Student: A tyrosine lies on a strand at this site, with a phenylalanine and two valines nearby. The target is a bacterial regulatory protein of the GntR family, with this sequence: MIEIDLKSRKSIYEQVVAGIKEQILTGLIAAEAKLPSVRELSKELTVNPNTIQKAFHKLEEQGYIYSVTGVGSFAHAPQDIRPDHRLLLEAQSRLRDDLRELRLLIPDDAVFNDVVAQALEEMGVSELSPREDRRGNND

The starting design is an 85-residue minibinder: PSAEERREEALAEEAAGILERVFAAKERFQALPDKDSPEGKALEAQMEELEDAFSEVMRQSKSRRNPGKGGMLDRIERALAERLQ

How do they fit together?

Tutor: All the structures and outcomes we discuss are computed predictions, not experimental findings. That tyrosine, target Y66, meets binder M58 on helix 2 and L73 on helix 3. Binder L19, F23, E51 and F54 cover the target's V68, V71 and F74, while binder K26, S55 and R59 hydrogen-bond to the backbone of target loops. Each mutant is made from, and compared with, the best sequence so far, which we call the working design.

Student: What does L73R do?

Tutor: Predicted affinity decreases. The leucine rests against target Y66, whereas the arginine mutant cannot be placed reliably on the target. Putting a charge where a hydrophobic side chain met the ring is a plausible cause, but there are no new contacts to inspect.

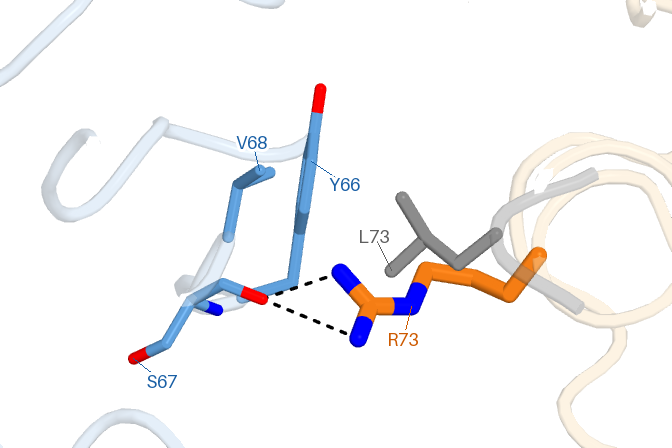
L73R is shown near target Y66, S67 and V68, with the old side chain gray, the new one orange and target residues blue. The close-ups each come from a single predicted structure, whose polar contacts are dashed; the description keeps to bonds found in a majority of the models.

Student: And E51I, on helix 2?

Tutor: It brings a large increase in predicted affinity and becomes the working design. Isoleucine keeps the glutamate's contacts with target K34 and V71 and also reaches F74, so a compact nonpolar side chain probably suits this patch better. In the binder's loop, R64 loses its salt bridges to target E32 and D80, while R65 stops packing against D80, pairs with E32 and leans on target Y66.

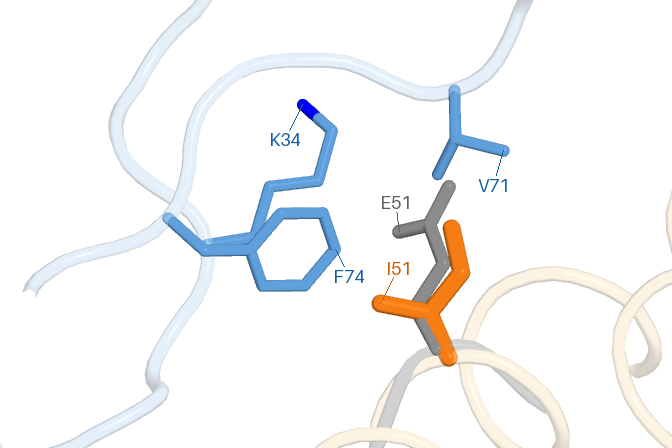
E51I is shown with target K34, V71 and F74.

Student: What about F23Y, on helix 1?

Tutor: Predicted affinity is about the same, so F23 stays. Both rings lie against target G70 and V71, and tyrosine adds a hydrogen bond to the backbone of target T69. That bond may only repay the cost of taking the hydroxyl out of water. The binder's loop arginines also return to their earlier partners.

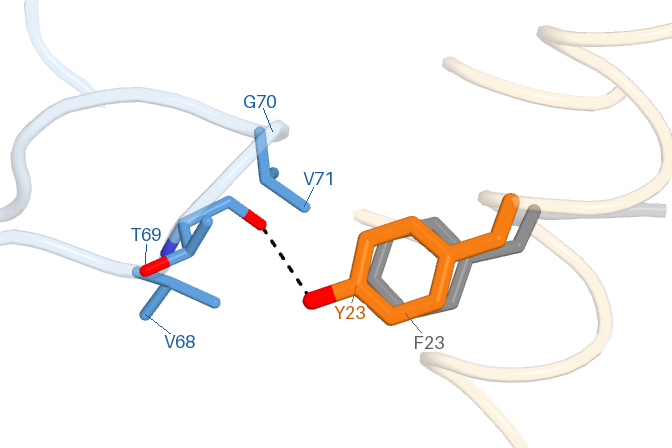
F23Y is shown beside target V68 through V71.

Student: How does R59F fare?

Tutor: Predicted affinity decreases sharply. On helix 2, the arginine hydrogen-bonds to the backbone of target A31 and lies against E32. Phenylalanine touches both but makes no such bond, and binder R64 replaces R65 as the salt-bridge partner of E32. An uncharged ring seems poorly suited to this acidic spot.

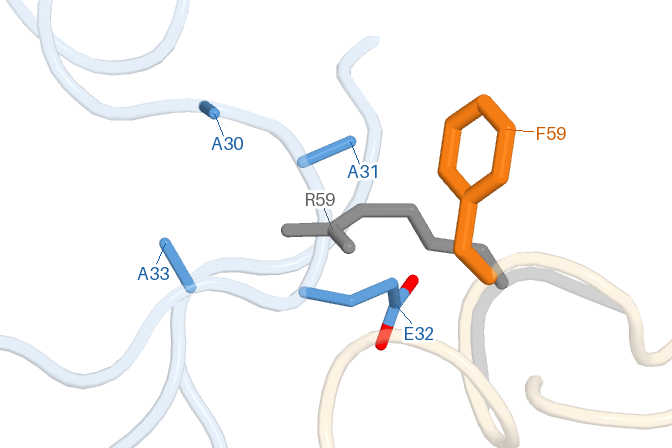
R59F is shown along target A30 through A33.

Student: And next door, M58V?

Tutor: There is a large decrease in predicted affinity. Methionine spans target E32 and Y66, but the shorter valine reaches only E32, and binder R65 loses its hold on both. Reach probably matters here, and valine's branching near the backbone is also less favorable in a helix.

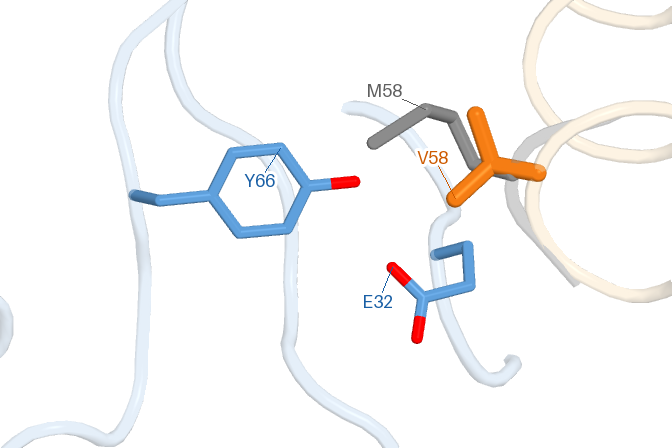
M58V is shown with target E32 and Y66.

Student: What happens with S63G?

Tutor: Predicted affinity increases, and the working design now carries E51I+S63G. Neither serine nor glycine makes a lasting contact with the target from this loop position, so the contacts don't explain the gain. Glycine allows backbone angles that are difficult for other residues, which might ease the turn after helix 2.

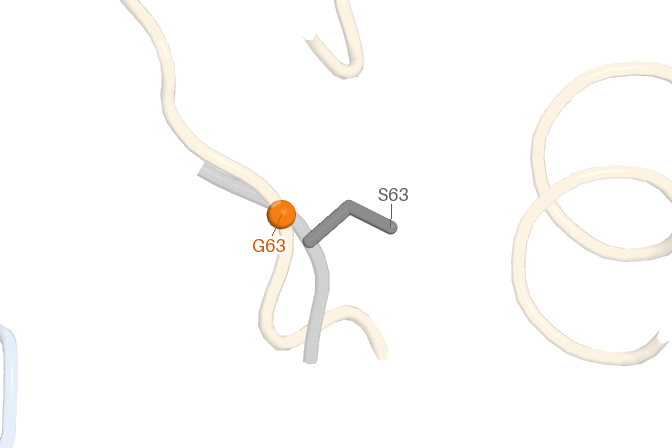
S63G is shown in the binder's loop, with no target residue close enough to draw.

Student: What does M58V do with that glycine in place?

Tutor: Again, predicted affinity decreases greatly. Valine still touches target E32 and misses Y66. Binder R65 leaves target Y66 and H76 for a salt bridge with target D80, and binder S55 gains packing against E32, but these additions apparently cannot make up for uncovering the tyrosine.

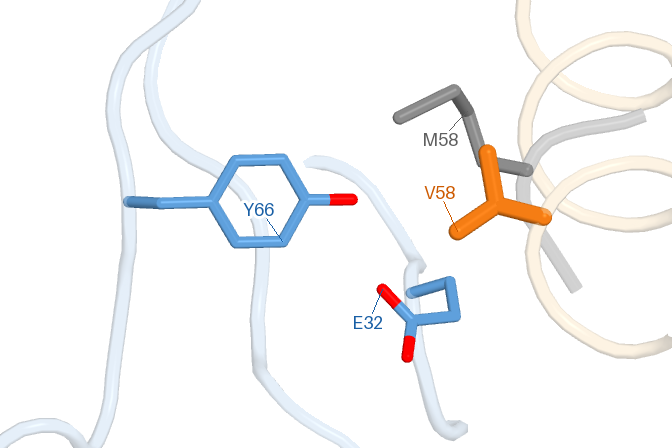
M58V is shown beside target E32 and Y66.

Student: How about L19S, on helix 1?

Tutor: The result is a steep decrease in predicted affinity. Leucine sits against target V68, while serine only grazes V68 and V71. Binder F23 and I51 also lose contact with V71, which suggests that the leucine supports a whole hydrophobic cluster in a way a small polar residue cannot.

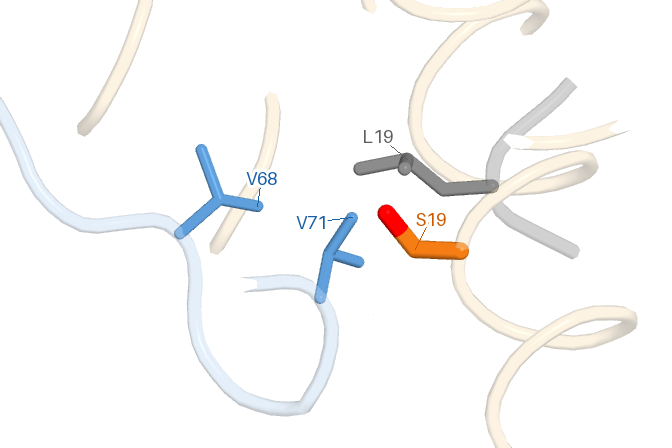
L19S is shown with target V68 and V71.

Student: And F23W?

Tutor: This substitution decreases predicted affinity. Tryptophan keeps the contact with target V71 and hydrogen-bonds to the backbone of T69, but gives up G70. A glycine leaves the backbone open for a ring to lie against, and the larger ring may fit there less well.

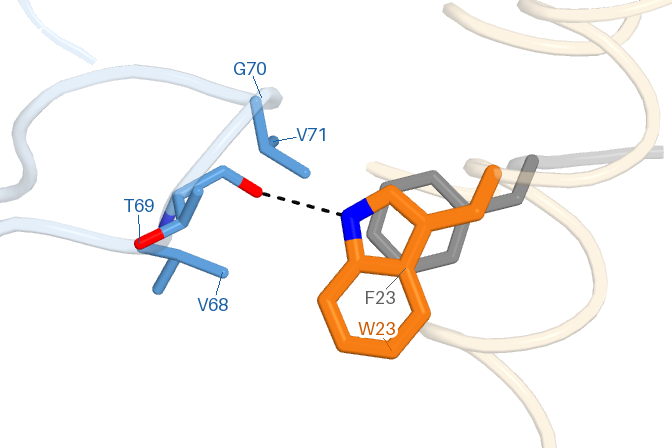
F23W is shown near target V68 through V71.

Student: What comes of S55L, on helix 2?

Tutor: Predicted affinity decreases markedly. Serine hydrogen-bonds to the backbone of target E32, and with leucine no dependable arrangement of the complex emerges. Leucine lacks the hydroxyl and may be too bulky so close to the target's loop.

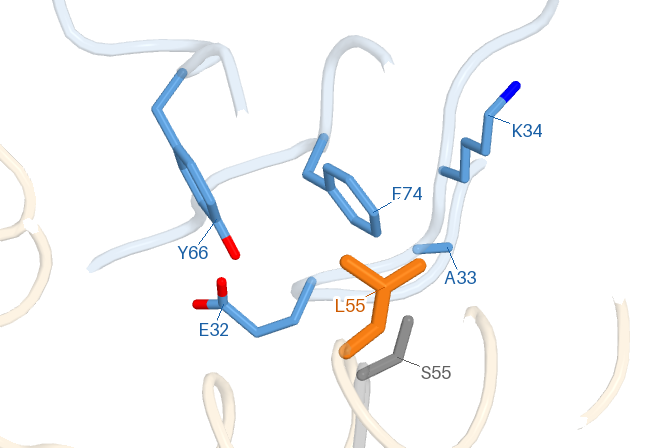
S55L is overlaid on the earlier design's pose, near target E32, A33, K34, Y66 and F74.

Student: What does L73R do in the current working design?

Tutor: Here the decrease in predicted affinity is large. Arginine lies against target Y66 as leucine does, but binder R65 loses its salt bridge to target E32 and its contacts with Y66 and H76. Perhaps the added positive charge repels R65.

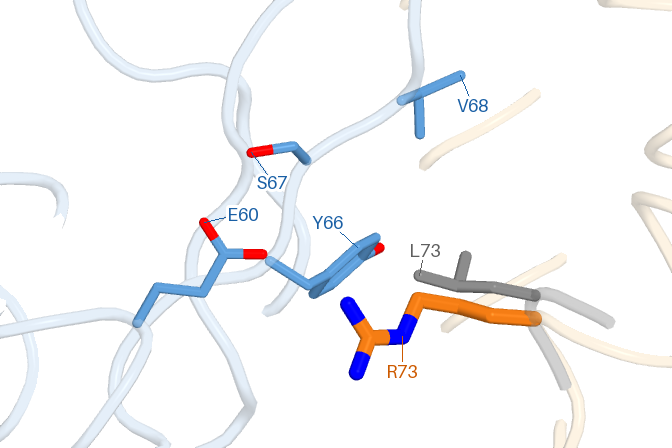
L73R is shown with target E60, Y66, S67 and V68.

Student: And K26M, on helix 1?

Tutor: Predicted affinity is essentially unchanged, and K26 is kept. Lysine hydrogen-bonds to the backbone of target G70, while methionine only brushes G70 and V71. That bond therefore seems to contribute little.

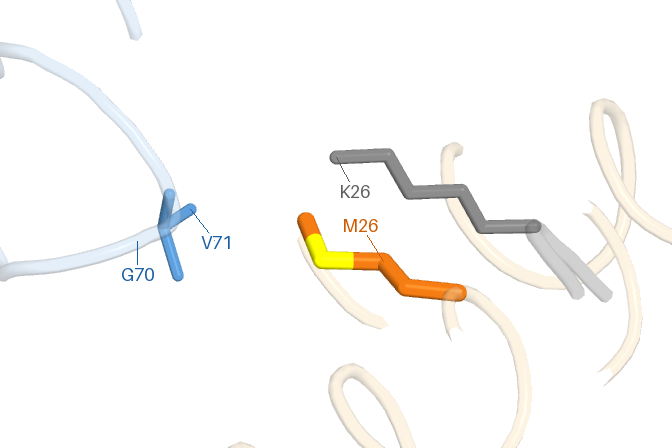
K26M is shown beside target G70 and V71.

Student: How does M58K turn out?

Tutor: It strongly decreases predicted affinity. Lysine hydrogen-bonds to target Y66 and the E32 backbone, and lies against E32 and F74, but methionine's packing against Y66 is gone. The binder shifts on the target, and its R65 loses E32 and Y66. The new bonds probably cannot pay for a charge in this partly nonpolar space.

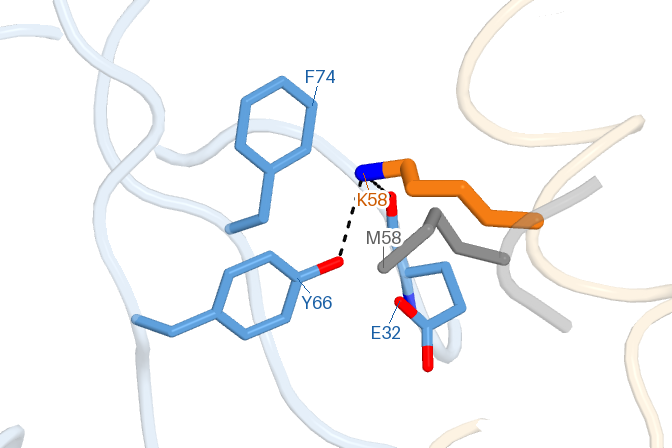
M58K is shown with target E32, Y66 and F74.

Student: What about R59K?

Tutor: Predicted affinity holds roughly level, so R59 remains. Lysine keeps the contact with target E32 but loses both the packing and the backbone hydrogen bond at A31. Set beside R59F, this suggests that a flexible, positive side chain near E32 matters more than that bond.

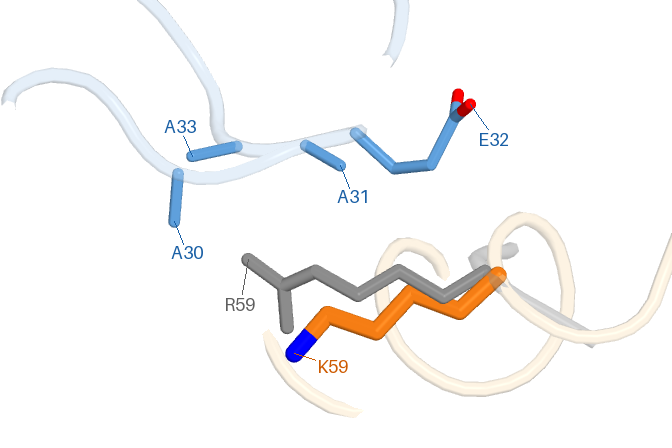
R59K is shown along target A30 through A33.

Student: And M58Y?

Tutor: A large decrease in predicted affinity follows. Methionine fits against target E32 and Y66, but the tyrosine mutant's position on the target is uncertain. A rigid ring may not fit where a flexible chain does.

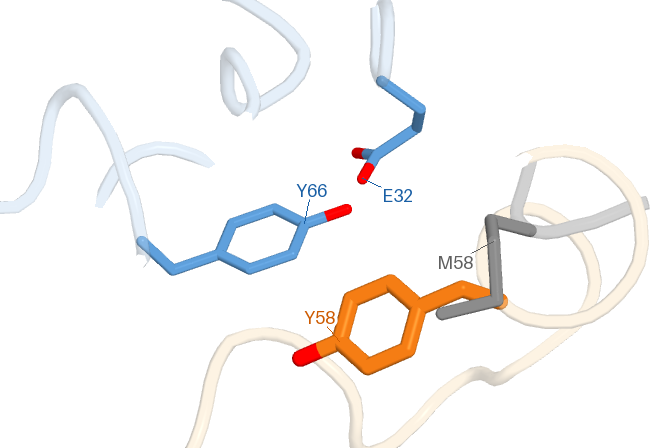
M58Y is shown near target E32 and Y66.

Student: What does F54Y do, on helix 2?

Tutor: Predicted affinity decreases steeply. Phenylalanine covers target V68 and F74, while tyrosine keeps only F74. Binder M58 and R65 both lose target Y66, although binder S55 gains packing against E32. The hydroxyl probably has no room in this hydrophobic cluster and unsettles its neighbors.

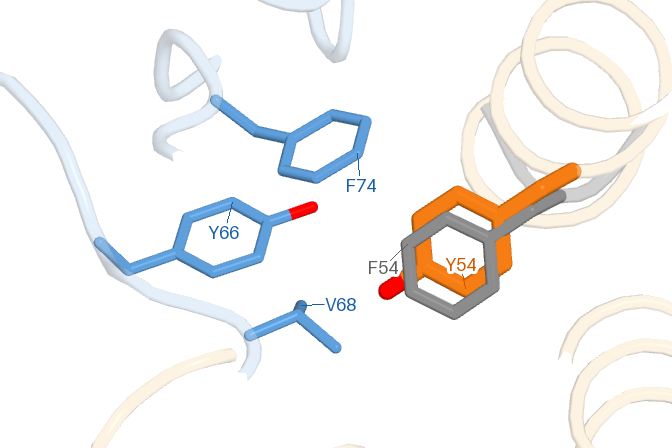
F54Y is shown with target Y66, V68 and F74.

Student: How about L73P?

Tutor: This mutant's predicted affinity decreases. Proline still touches target Y66, and binder S55 and P67 gain contacts with target E32 and E60 respectively, so the contacts don't account for the loss. Proline lacks a backbone NH and may distort helix 3.

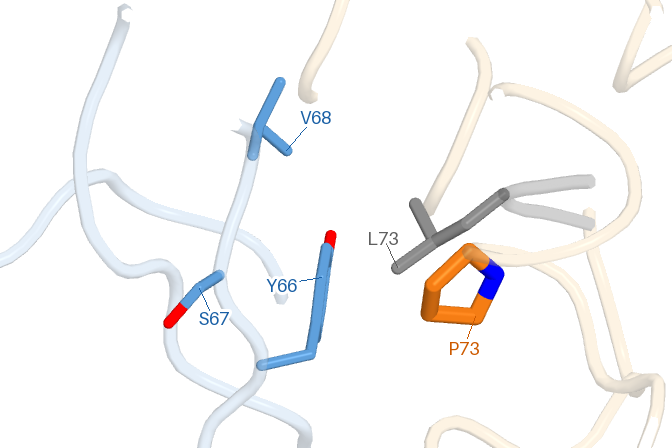
L73P is shown near target Y66, S67 and V68.

Student: What happens with I51W?

Tutor: It causes a sharp decrease in predicted affinity. Tryptophan touches target K34, V71 and F74 just as isoleucine does. However, binder L19 moves from target V68 to V71, and binder F23 and K26 lose target G70. The large ring seems to push helix 1 out of place.

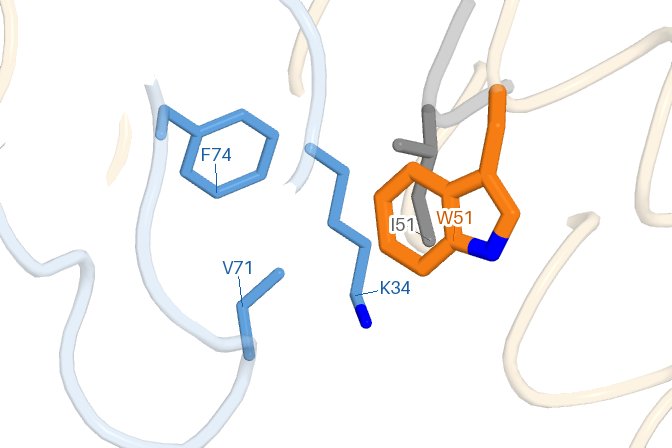
I51W is shown with target K34, V71 and F74.

Student: And S55K?

Tutor: Predicted affinity decreases greatly. Serine bonds to the backbone of target E32, whereas the lysine mutant yields no trustworthy placement. Since leucine and lysine fare alike, size or the missing hydroxyl is a likelier cause than charge.

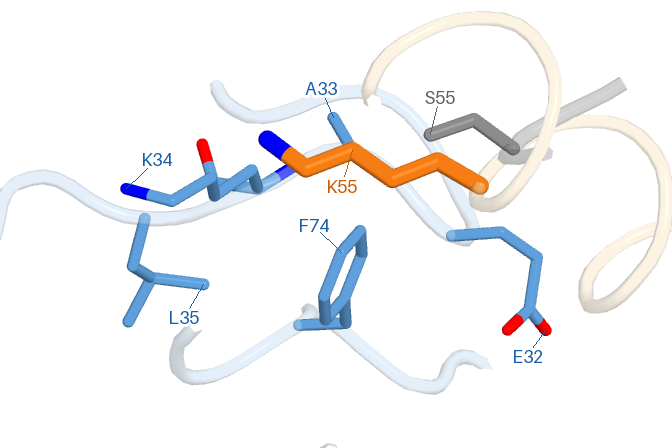
S55K is overlaid on the earlier design's pose, near target E32 through L35 and F74.

Student: Which design comes out best overall?

Tutor: It is E51I+S63G, with a confidently modelled interface and a predicted affinity far above the start. Its sequence is: PSAEERREEALAEEAAGILERVFAAKERFQALPDKDSPEGKALEAQMEELIDAFSEVMRQSKGRRNPGKGGMLDRIERALAERLQ

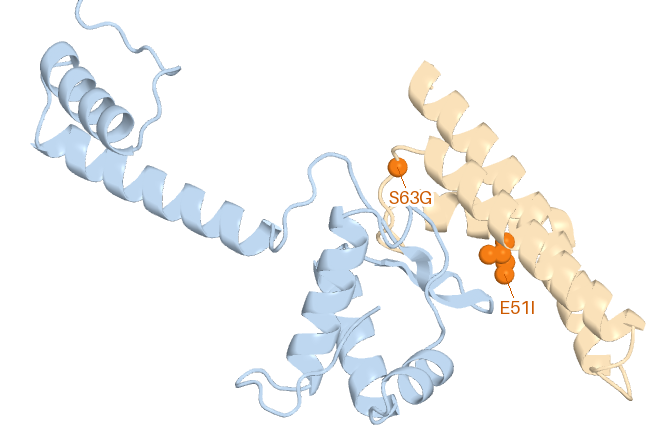
The final complex is shown with the target pale blue, the binder pale orange and E51I+S63G as orange spheres.

Student: So what does this target want from a binder?

Tutor: The predictions favor closely fitted nonpolar side chains over target V68, V71 and F74: leucine at binder position 19, isoleucine at 51 and phenylalanine at 54, with phenylalanine or tyrosine at 23 against target G70. Target Y66 is best met by a flexible methionine at 58 and leucine at 73.

Around target E32, they favor a small hydrogen-bonding serine at binder position 55 and arginine or lysine at 59. Binder R65 also pairs with E32, though F23Y loses that pairing at no clear cost. Glycine is preferred to serine at 63, and position 26 accepts lysine or methionine.

They disfavor extra bulk at 23, 51 and 55, a small polar residue at 19, a hydroxyl at 54, and a charge at 51, 58 or 73. They also argue against valine or tyrosine at 58, phenylalanine at 59 and proline at 73.